User: The target is an archaeal thioredoxin domain-containing protein: MAQTEKVQELSNNGSFDKFILKGIALVDFYADWCMPCLIMAPIMEELSEKFKGRIKFGKLNVDEGSNLAQKYQVSSIPNMILFKNGQVIRRFVGSQSADDFEDKLRKFV

The starting binder is a nanobody: QLQLVESGGGLVQAGGSMRLSCAASRNVVFIYRGWHRQAPGKQRELVAKIVGTTPSYADSVKGRFTISRDNTKNTVYLQMNSLKVEDTAVYYCAAASVVNYKYYWGQGTQVTVSS

Folding the sequences together gives this model.
């Protein structure tokens, strides 16, 4: 089995801000009622293993972190946002295939 | 474009009741309708939601609040009973379309519960 915290659940209690502060982080903005988001969840877990040590993977439930979703202008879901040292460097809107998303992410490591 | 308009807020005494309404400006099919609130000095929190036809509630309001919808009026309601001072907040409605999962917010309505 992989590590205990492959894709970390983040919130507006400071964990989100700390998570994105240093290094490269990918955050999946999702909701439990969003079918395309549910499809992306296992893909994000798979990719978190492949990019372990290079990209941190987190997720944020927009129902619980609505202030953060607003701050980062998330107007549809799923929305995966790539951060480098706290700054947005790329957005991926809508579901992605695992192979295609892996290829896209390799460009940033 | 599509607007969500809240109404029904105001001043109410503790133990009282109030019903909030949230009307959509166009006839759109929503997978999600929700009510959030933001109390002074706190983060916005989910209070109640309806996904399809299934409602759910935050623990703090279970048994006191009821979410319902009237599709003929494109309106969702929040019936708030047994109100407490800690229910004081700006209440915002939210919706997401079934087609493209676009997420919409209302401008909010103030609810003040006095002791």
């Amino acid at each position: 089995m992989a590590q205990t915290e492959k894709v970390q659940e983040l919130s507006n209690n400071g964990s989100f801000d700390k998570f994105i502060l240093k290094g490269i982080a990918l955050v999946d903005f999702y909701a439990d009622w969003c079918m395309p988001c549910l499809i992306m969840a296992p893909i994000m877990e798979e990719l978190s293993e492949k990019f372990k040590g290079r990209i941190k993977f987190g997720k944020l439930n927009v129902d619980e972190g609505s202030n953060l979703a607003q701050k980062y202008q998330v107007s549809s879901i799923p929305n995966m946002i790539l951060f480098k040292n706290g700054q947005v460097i790329r957005r991926f809107v809508g579901s992605q295939s695992a192979d295609d998303f892996e290829d896209k992410l390799r460009k940033f490591v | 474009q599509l607007q969500l308009v809240e109404s029904g807020g105001g001043l109410v005494q503790a133990g009282g009741s109030m019903r909030l309404s949230c009307a959509a400006s166009r006839n759109v099919v929503f997978i999600y309708r929700g009510w959030h609130r933001q109390a002074p000095g706190k983060q916005r929190e989910l209070v109640a939601k309806i996904v399809g036809t299934t409602p759910s509630y935050a623990d703090s309001v279970k048994g006191r609040f009821t979410i319902s919808r009237d599709n003929t009026k494109n309106t969702v309601y929040l019936q708030m009973n047994s109100l407490k001072v800690e229910d004081t907040a700006v209440y915002y409605c939210a919706a997401a379309s079934v087609v493209n999962y676009k997420y919409y917010w209302g401008q909010g309505t103030q609810v003040t519960v006095s002791s």

How does it sit?

Expert: Every structure and binding outcome here is a prediction from a modeled interface, not a measurement. Numbering is sequential along each chain, without an antibody scheme.

The binder surrounds target Trp33 with Ile31 and Tyr32 from CDR1, Val51 from CDR2, and Ala96, Tyr101 and Tyr103 from CDR3. Target Asp63 forms hydrogen bonds with binder Tyr32 and Tyr103 and a salt bridge with Lys49. Framework residues His36, Gln43, Arg44 and Trp105 meet target Asp63, Asn12, Asn67 and Ser66, respectively. This design is our first baseline.

User: Would the binder mutant Y101V/K102T bind weaker than the baseline, or stronger?

Expert: Weaker, the predictions suggest. In CDR3, Tyr101 lies against target Trp33, Cys34 and Pro36, while Lys102 only grazes Ser75 and Ser76. The mutant cannot be placed reliably. Losing the ring may be the cause, but both substitutions come together.

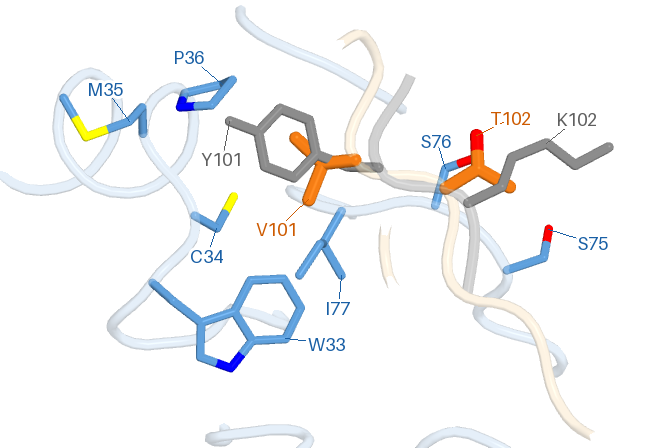
Y101V/K102T near target Trp33, Pro36, Ser75 and Ser76, with old side chains gray, new ones orange and target residues blue. The close-ups each come from a single predicted structure, whose polar contacts are dashed; the text follows the consensus of the predictions, so the two can differ.

User: Does I31L leave binding increased, decreased or unchanged?

Expert: Predicted to be about unchanged. Ile31 rests on target Trp33, whereas leucine only brushes it, so close packing here seems dispensable. The baseline keeps isoleucine.

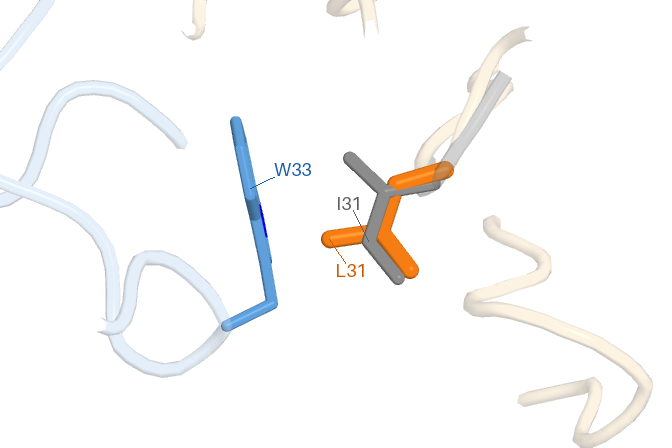
I31L beside target Trp33.

User: Say we introduce Y32L/Y101K. Gain, loss or no real change?

Expert: A large predicted loss. Two rings leave target Trp33, and leucine cannot replace Tyr32's hydrogen bond to Asp63. No dependable pose emerges, and either substitution could contribute.

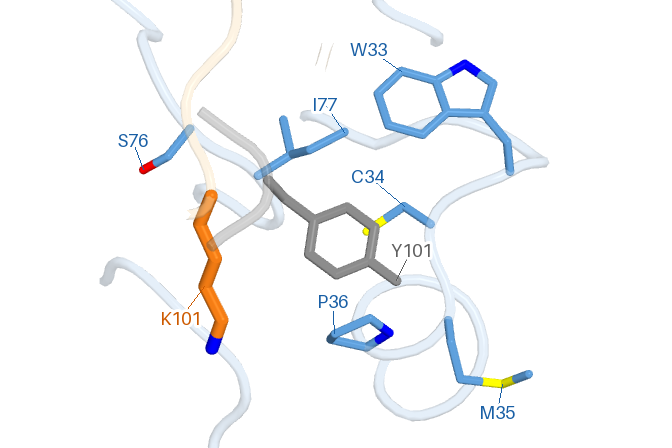
Y101K, laid onto the baseline's pose, near target Trp33, Cys34 and Pro36.

User: After Y101S, does binding go down?

Expert: Yes, predicted binding falls. The mutant's placement is uncertain, but serine is probably too small to cover target Trp33, Cys34 and Pro36 as tyrosine does.

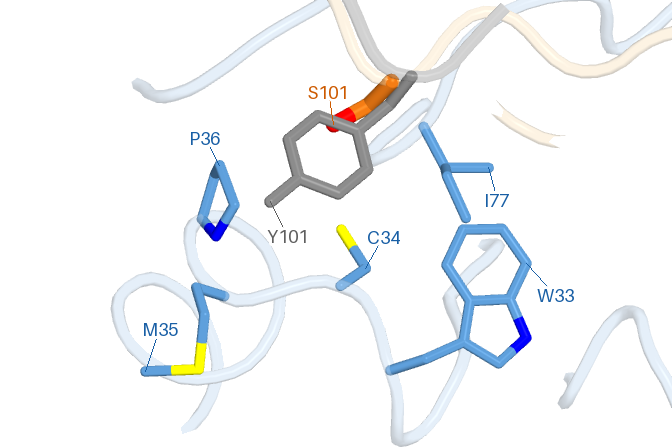
Y101S beside target Trp33, Cys34 and Pro36.

User: Is Y101H a stronger binder than the baseline?

Expert: No, it is modeled as weaker, with no clear pose. Histidine keeps a ring, but a smaller, more polar one, which may suit the largely nonpolar patch at target Trp33 and Pro36 less well.

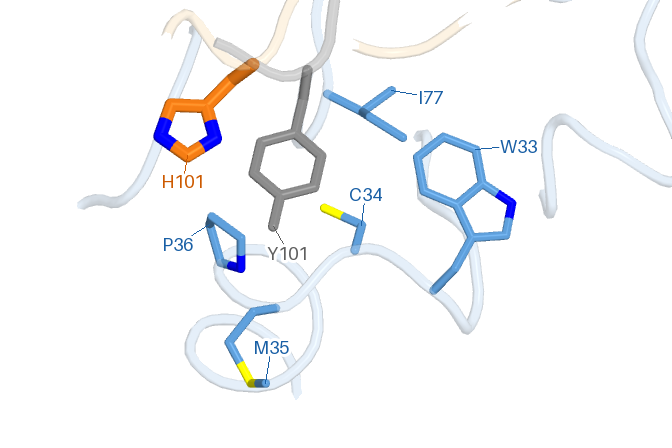
Y101H with target Trp33 through Pro36.

User: Would Y32I/K102Y bind weaker or stronger?

Expert: Much weaker, by prediction. Isoleucine lacks Tyr32's ring against target Trp33 and its hydroxyl for Asp63, while position 102 gains bulk near target Ser75 and Ser76. The new contacts are unresolved, and the two effects cannot be separated.

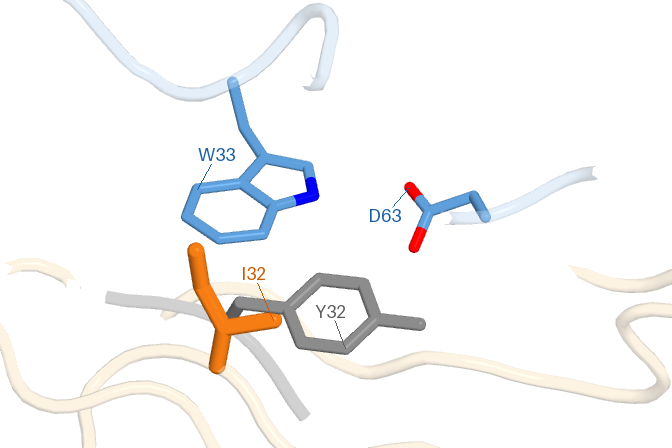
Y32I beside target Trp33 and Asp63.

User: Classify binding after A96D as increased, decreased or unchanged.

Expert: Sharply decreased in the predictions, with no reliable placement. Ala96's methyl group sits against target Trp33, where a larger, charged side chain would probably be crowded and cut off from water.

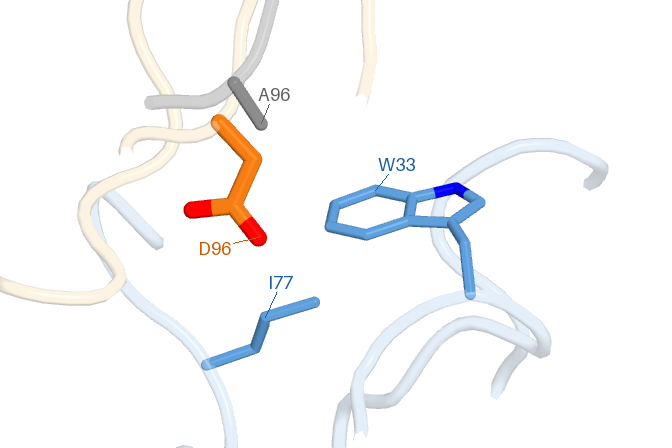
A96D near target Trp33 and Ile77.

User: With Y101T, is there a gain, a loss or no real change?

Expert: A predicted loss, again without a settled pose. Like serine and histidine, threonine offers less surface than tyrosine, suggesting that target Trp33, Cys34 and Pro36 favor a broad ring.

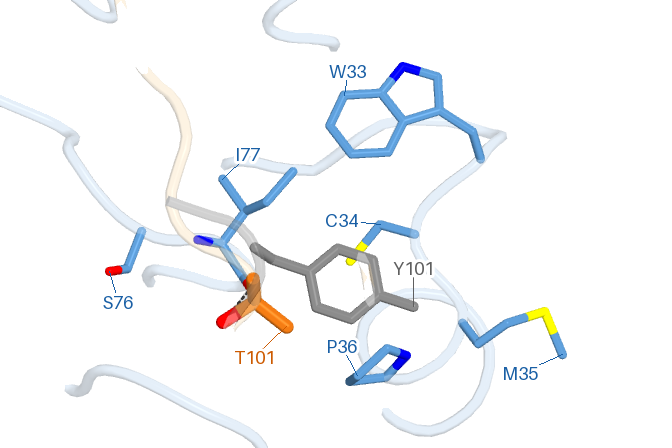
Y101T near target Trp33, Cys34 and Pro36.

User: Does binding drop after Y32R?

Expert: No, it is predicted to rise. Arginine keeps the packing against target Trp33 and replaces the hydrogen bond to Asp63 with a salt bridge. That charge pairing plausibly outweighs the loss of binder Arg44's backbone hydrogen bond to target Asn67. This mutant becomes the baseline.

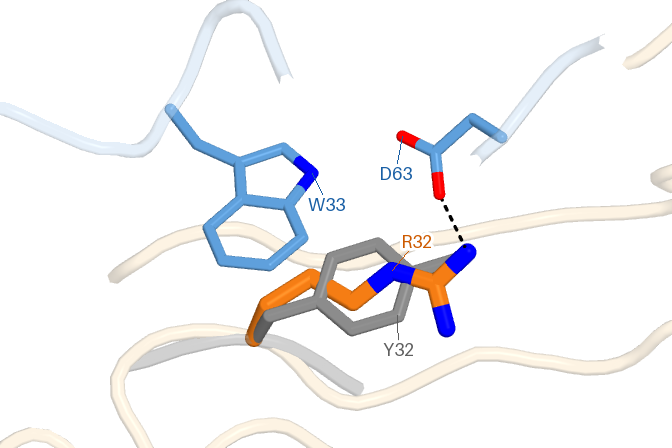
Y32R beside target Trp33 and Asp63.

User: Is V51D stronger than this baseline?

Expert: No, it is computed to be far weaker and has no trustworthy pose. Val51 gives target Trp33 a nonpolar neighbor. As at binder position 96, burying a carboxylate against that ring is probably costly.

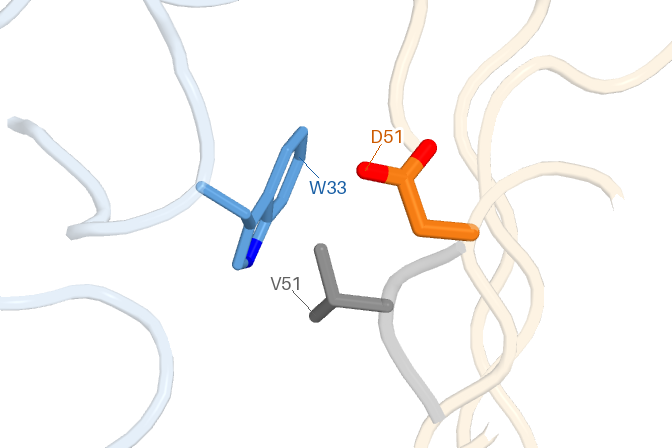
V51D beside target Trp33.

User: Would R32W weaken binding or strengthen it?

Expert: Weaken it greatly, the predictions say. Tryptophan cannot form Arg32's salt bridge to target Asp63. Since tyrosine is accommodated here, the wider ring may also fit poorly beside Trp33, though its placement is uncertain.

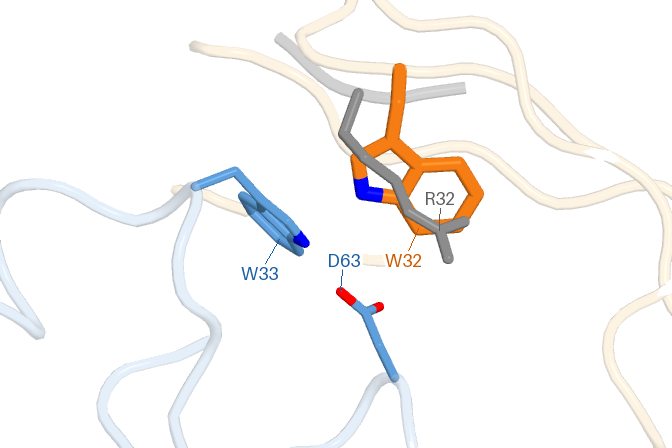
R32W near target Trp33 and Asp63.

User: Is binding increased, decreased or unchanged with V98A/K102E?

Expert: Increased, as modeled. Neither valine nor alanine at CDR3 position 98 makes a lasting target contact, and Glu102 skims target Ser75 and Ser76 just as lysine does. The contacts don't explain the gain, and neither substitution can take sole credit. Both join Y32R in the baseline.

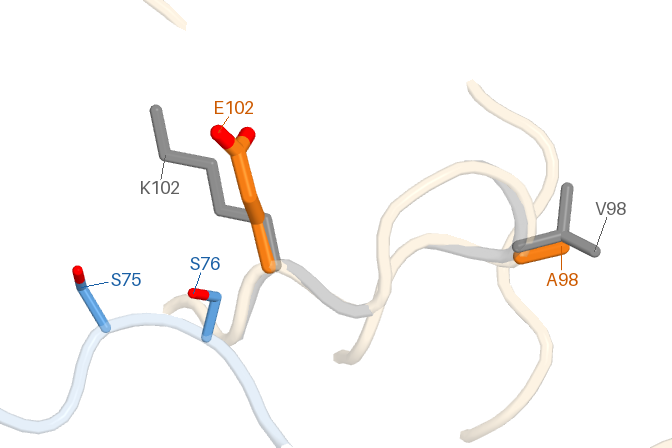
V98A/K102E with target Ser75 and Ser76.

User: Say we add R32N/Y103R. Gain, loss or no real change?

Expert: A large computed loss, with no convincing pose. Short, neutral asparagine gives up the salt bridge to target Asp63. The mutant also loses Tyr103, which packs against target Trp33 and Val62 and hydrogen-bonds to Asp63. Either change could be responsible.

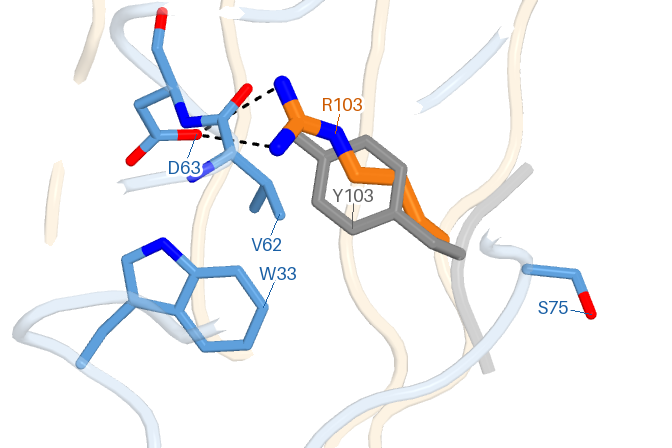
Y103R near target Trp33, Val62, Asp63 and Ser75.

User: After Y103L, does binding go down?

Expert: No, predicted binding goes up greatly. Leucine gives up tyrosine's contacts with target Trp33 and Asp63, but keeps the Val62 contact and the backbone-to-backbone hydrogen bond with Ser75. It also nestles against Ser75 and Ile77, so a branched, nonpolar side chain appears to fit this spot better. Y103L enters the baseline.

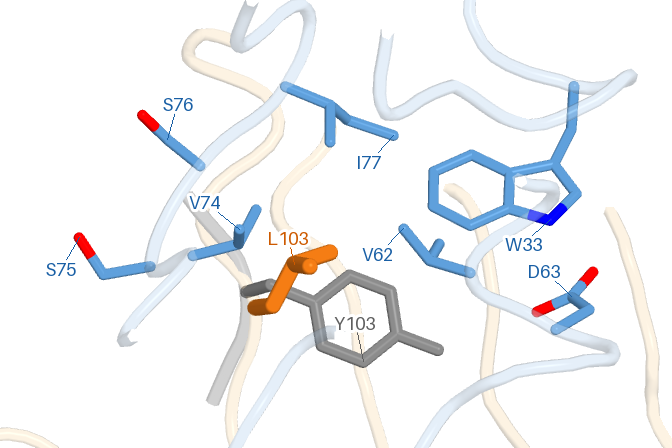
Y103L among target Trp33, Val62, Asp63, Ser75 and Ile77.

User: Is R32L/E102H stronger than that baseline?

Expert: No, it is predicted to be far weaker. Leu32 loses steady contact with target Trp33 and Asp63, while His102 settles closer against Ser75. The binder's own Arg33 takes over the Trp33 packing and Asp63 salt bridge, but Lys49 loses its bridge to Asp63. Binder Gln43 trades target Asn12 for a hydrogen bond to Asn67, and Arg44 loses one to target Gln70. The rearrangement apparently fails to compensate, though neither substitution is isolated.

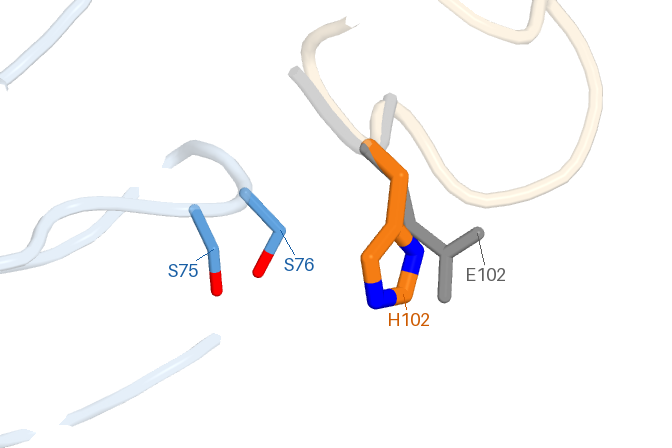
E102H beside target Ser75 and Ser76.

User: Would E102N bind weaker or stronger?

Expert: Probably neither, as the predictions are roughly equal. Asparagine grazes target Ser75 and Ser76 as glutamate does, suggesting that a negative charge is not required here. The baseline keeps Glu102.

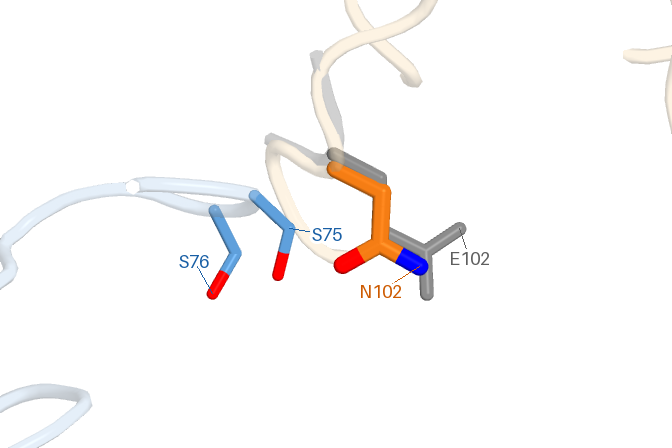
E102N beside target Ser75 and Ser76.

User: Which design is best overall?

Expert: The one carrying Y32R/V98A/K102E/Y103L, with a confidently modeled interface and far better predicted binding than the start: QLQLVESGGGLVQAGGSMRLSCAASRNVVFIRRGWHRQAPGKQRELVAKIVGTTPSYADSVKGRFTISRDNTKNTVYLQMNSLKVEDTAVYYCAAASAVNYELYWGQGTQVTVSS

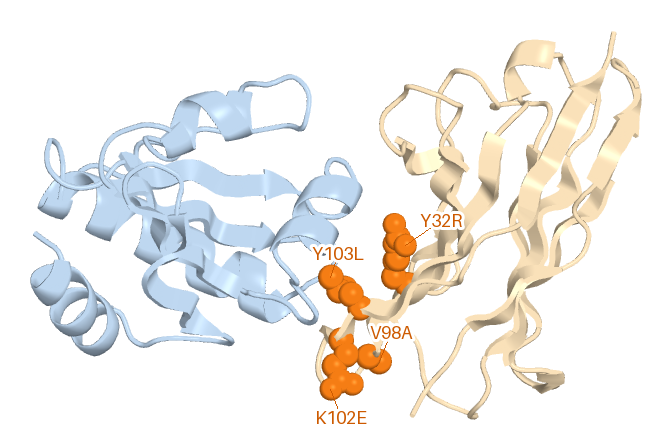
The whole final complex, with the target pale blue, the binder pale orange and side chains that differ from the start as orange spheres.

User: What does this target want from a binder?

Expert: The predictions favor a largely nonpolar enclosure for target Trp33: small Ala96, aliphatic Val51, and isoleucine or leucine at binder position 31. Tyr101 adds a broad ring that also covers target Cys34 and Pro36, and in the final model it packs against Ile77 and forms a backbone hydrogen bond with it.

They also favor positive partners for target Asp63, supplied by Arg32 and Lys49, and leucine at binder position 103, lying against target Val62 and Ile77 with its backbone bonded to Ser75. Binder positions 98 and 102 make little contact, although alanine and glutamate are favored there as a pair.

The predictions disfavor aspartate at binder positions 51 and 96, smaller side chains at 101, and tryptophan at 32. Leucine, isoleucine and asparagine at 32 also look unfavorable, but that evidence comes only from double mutants.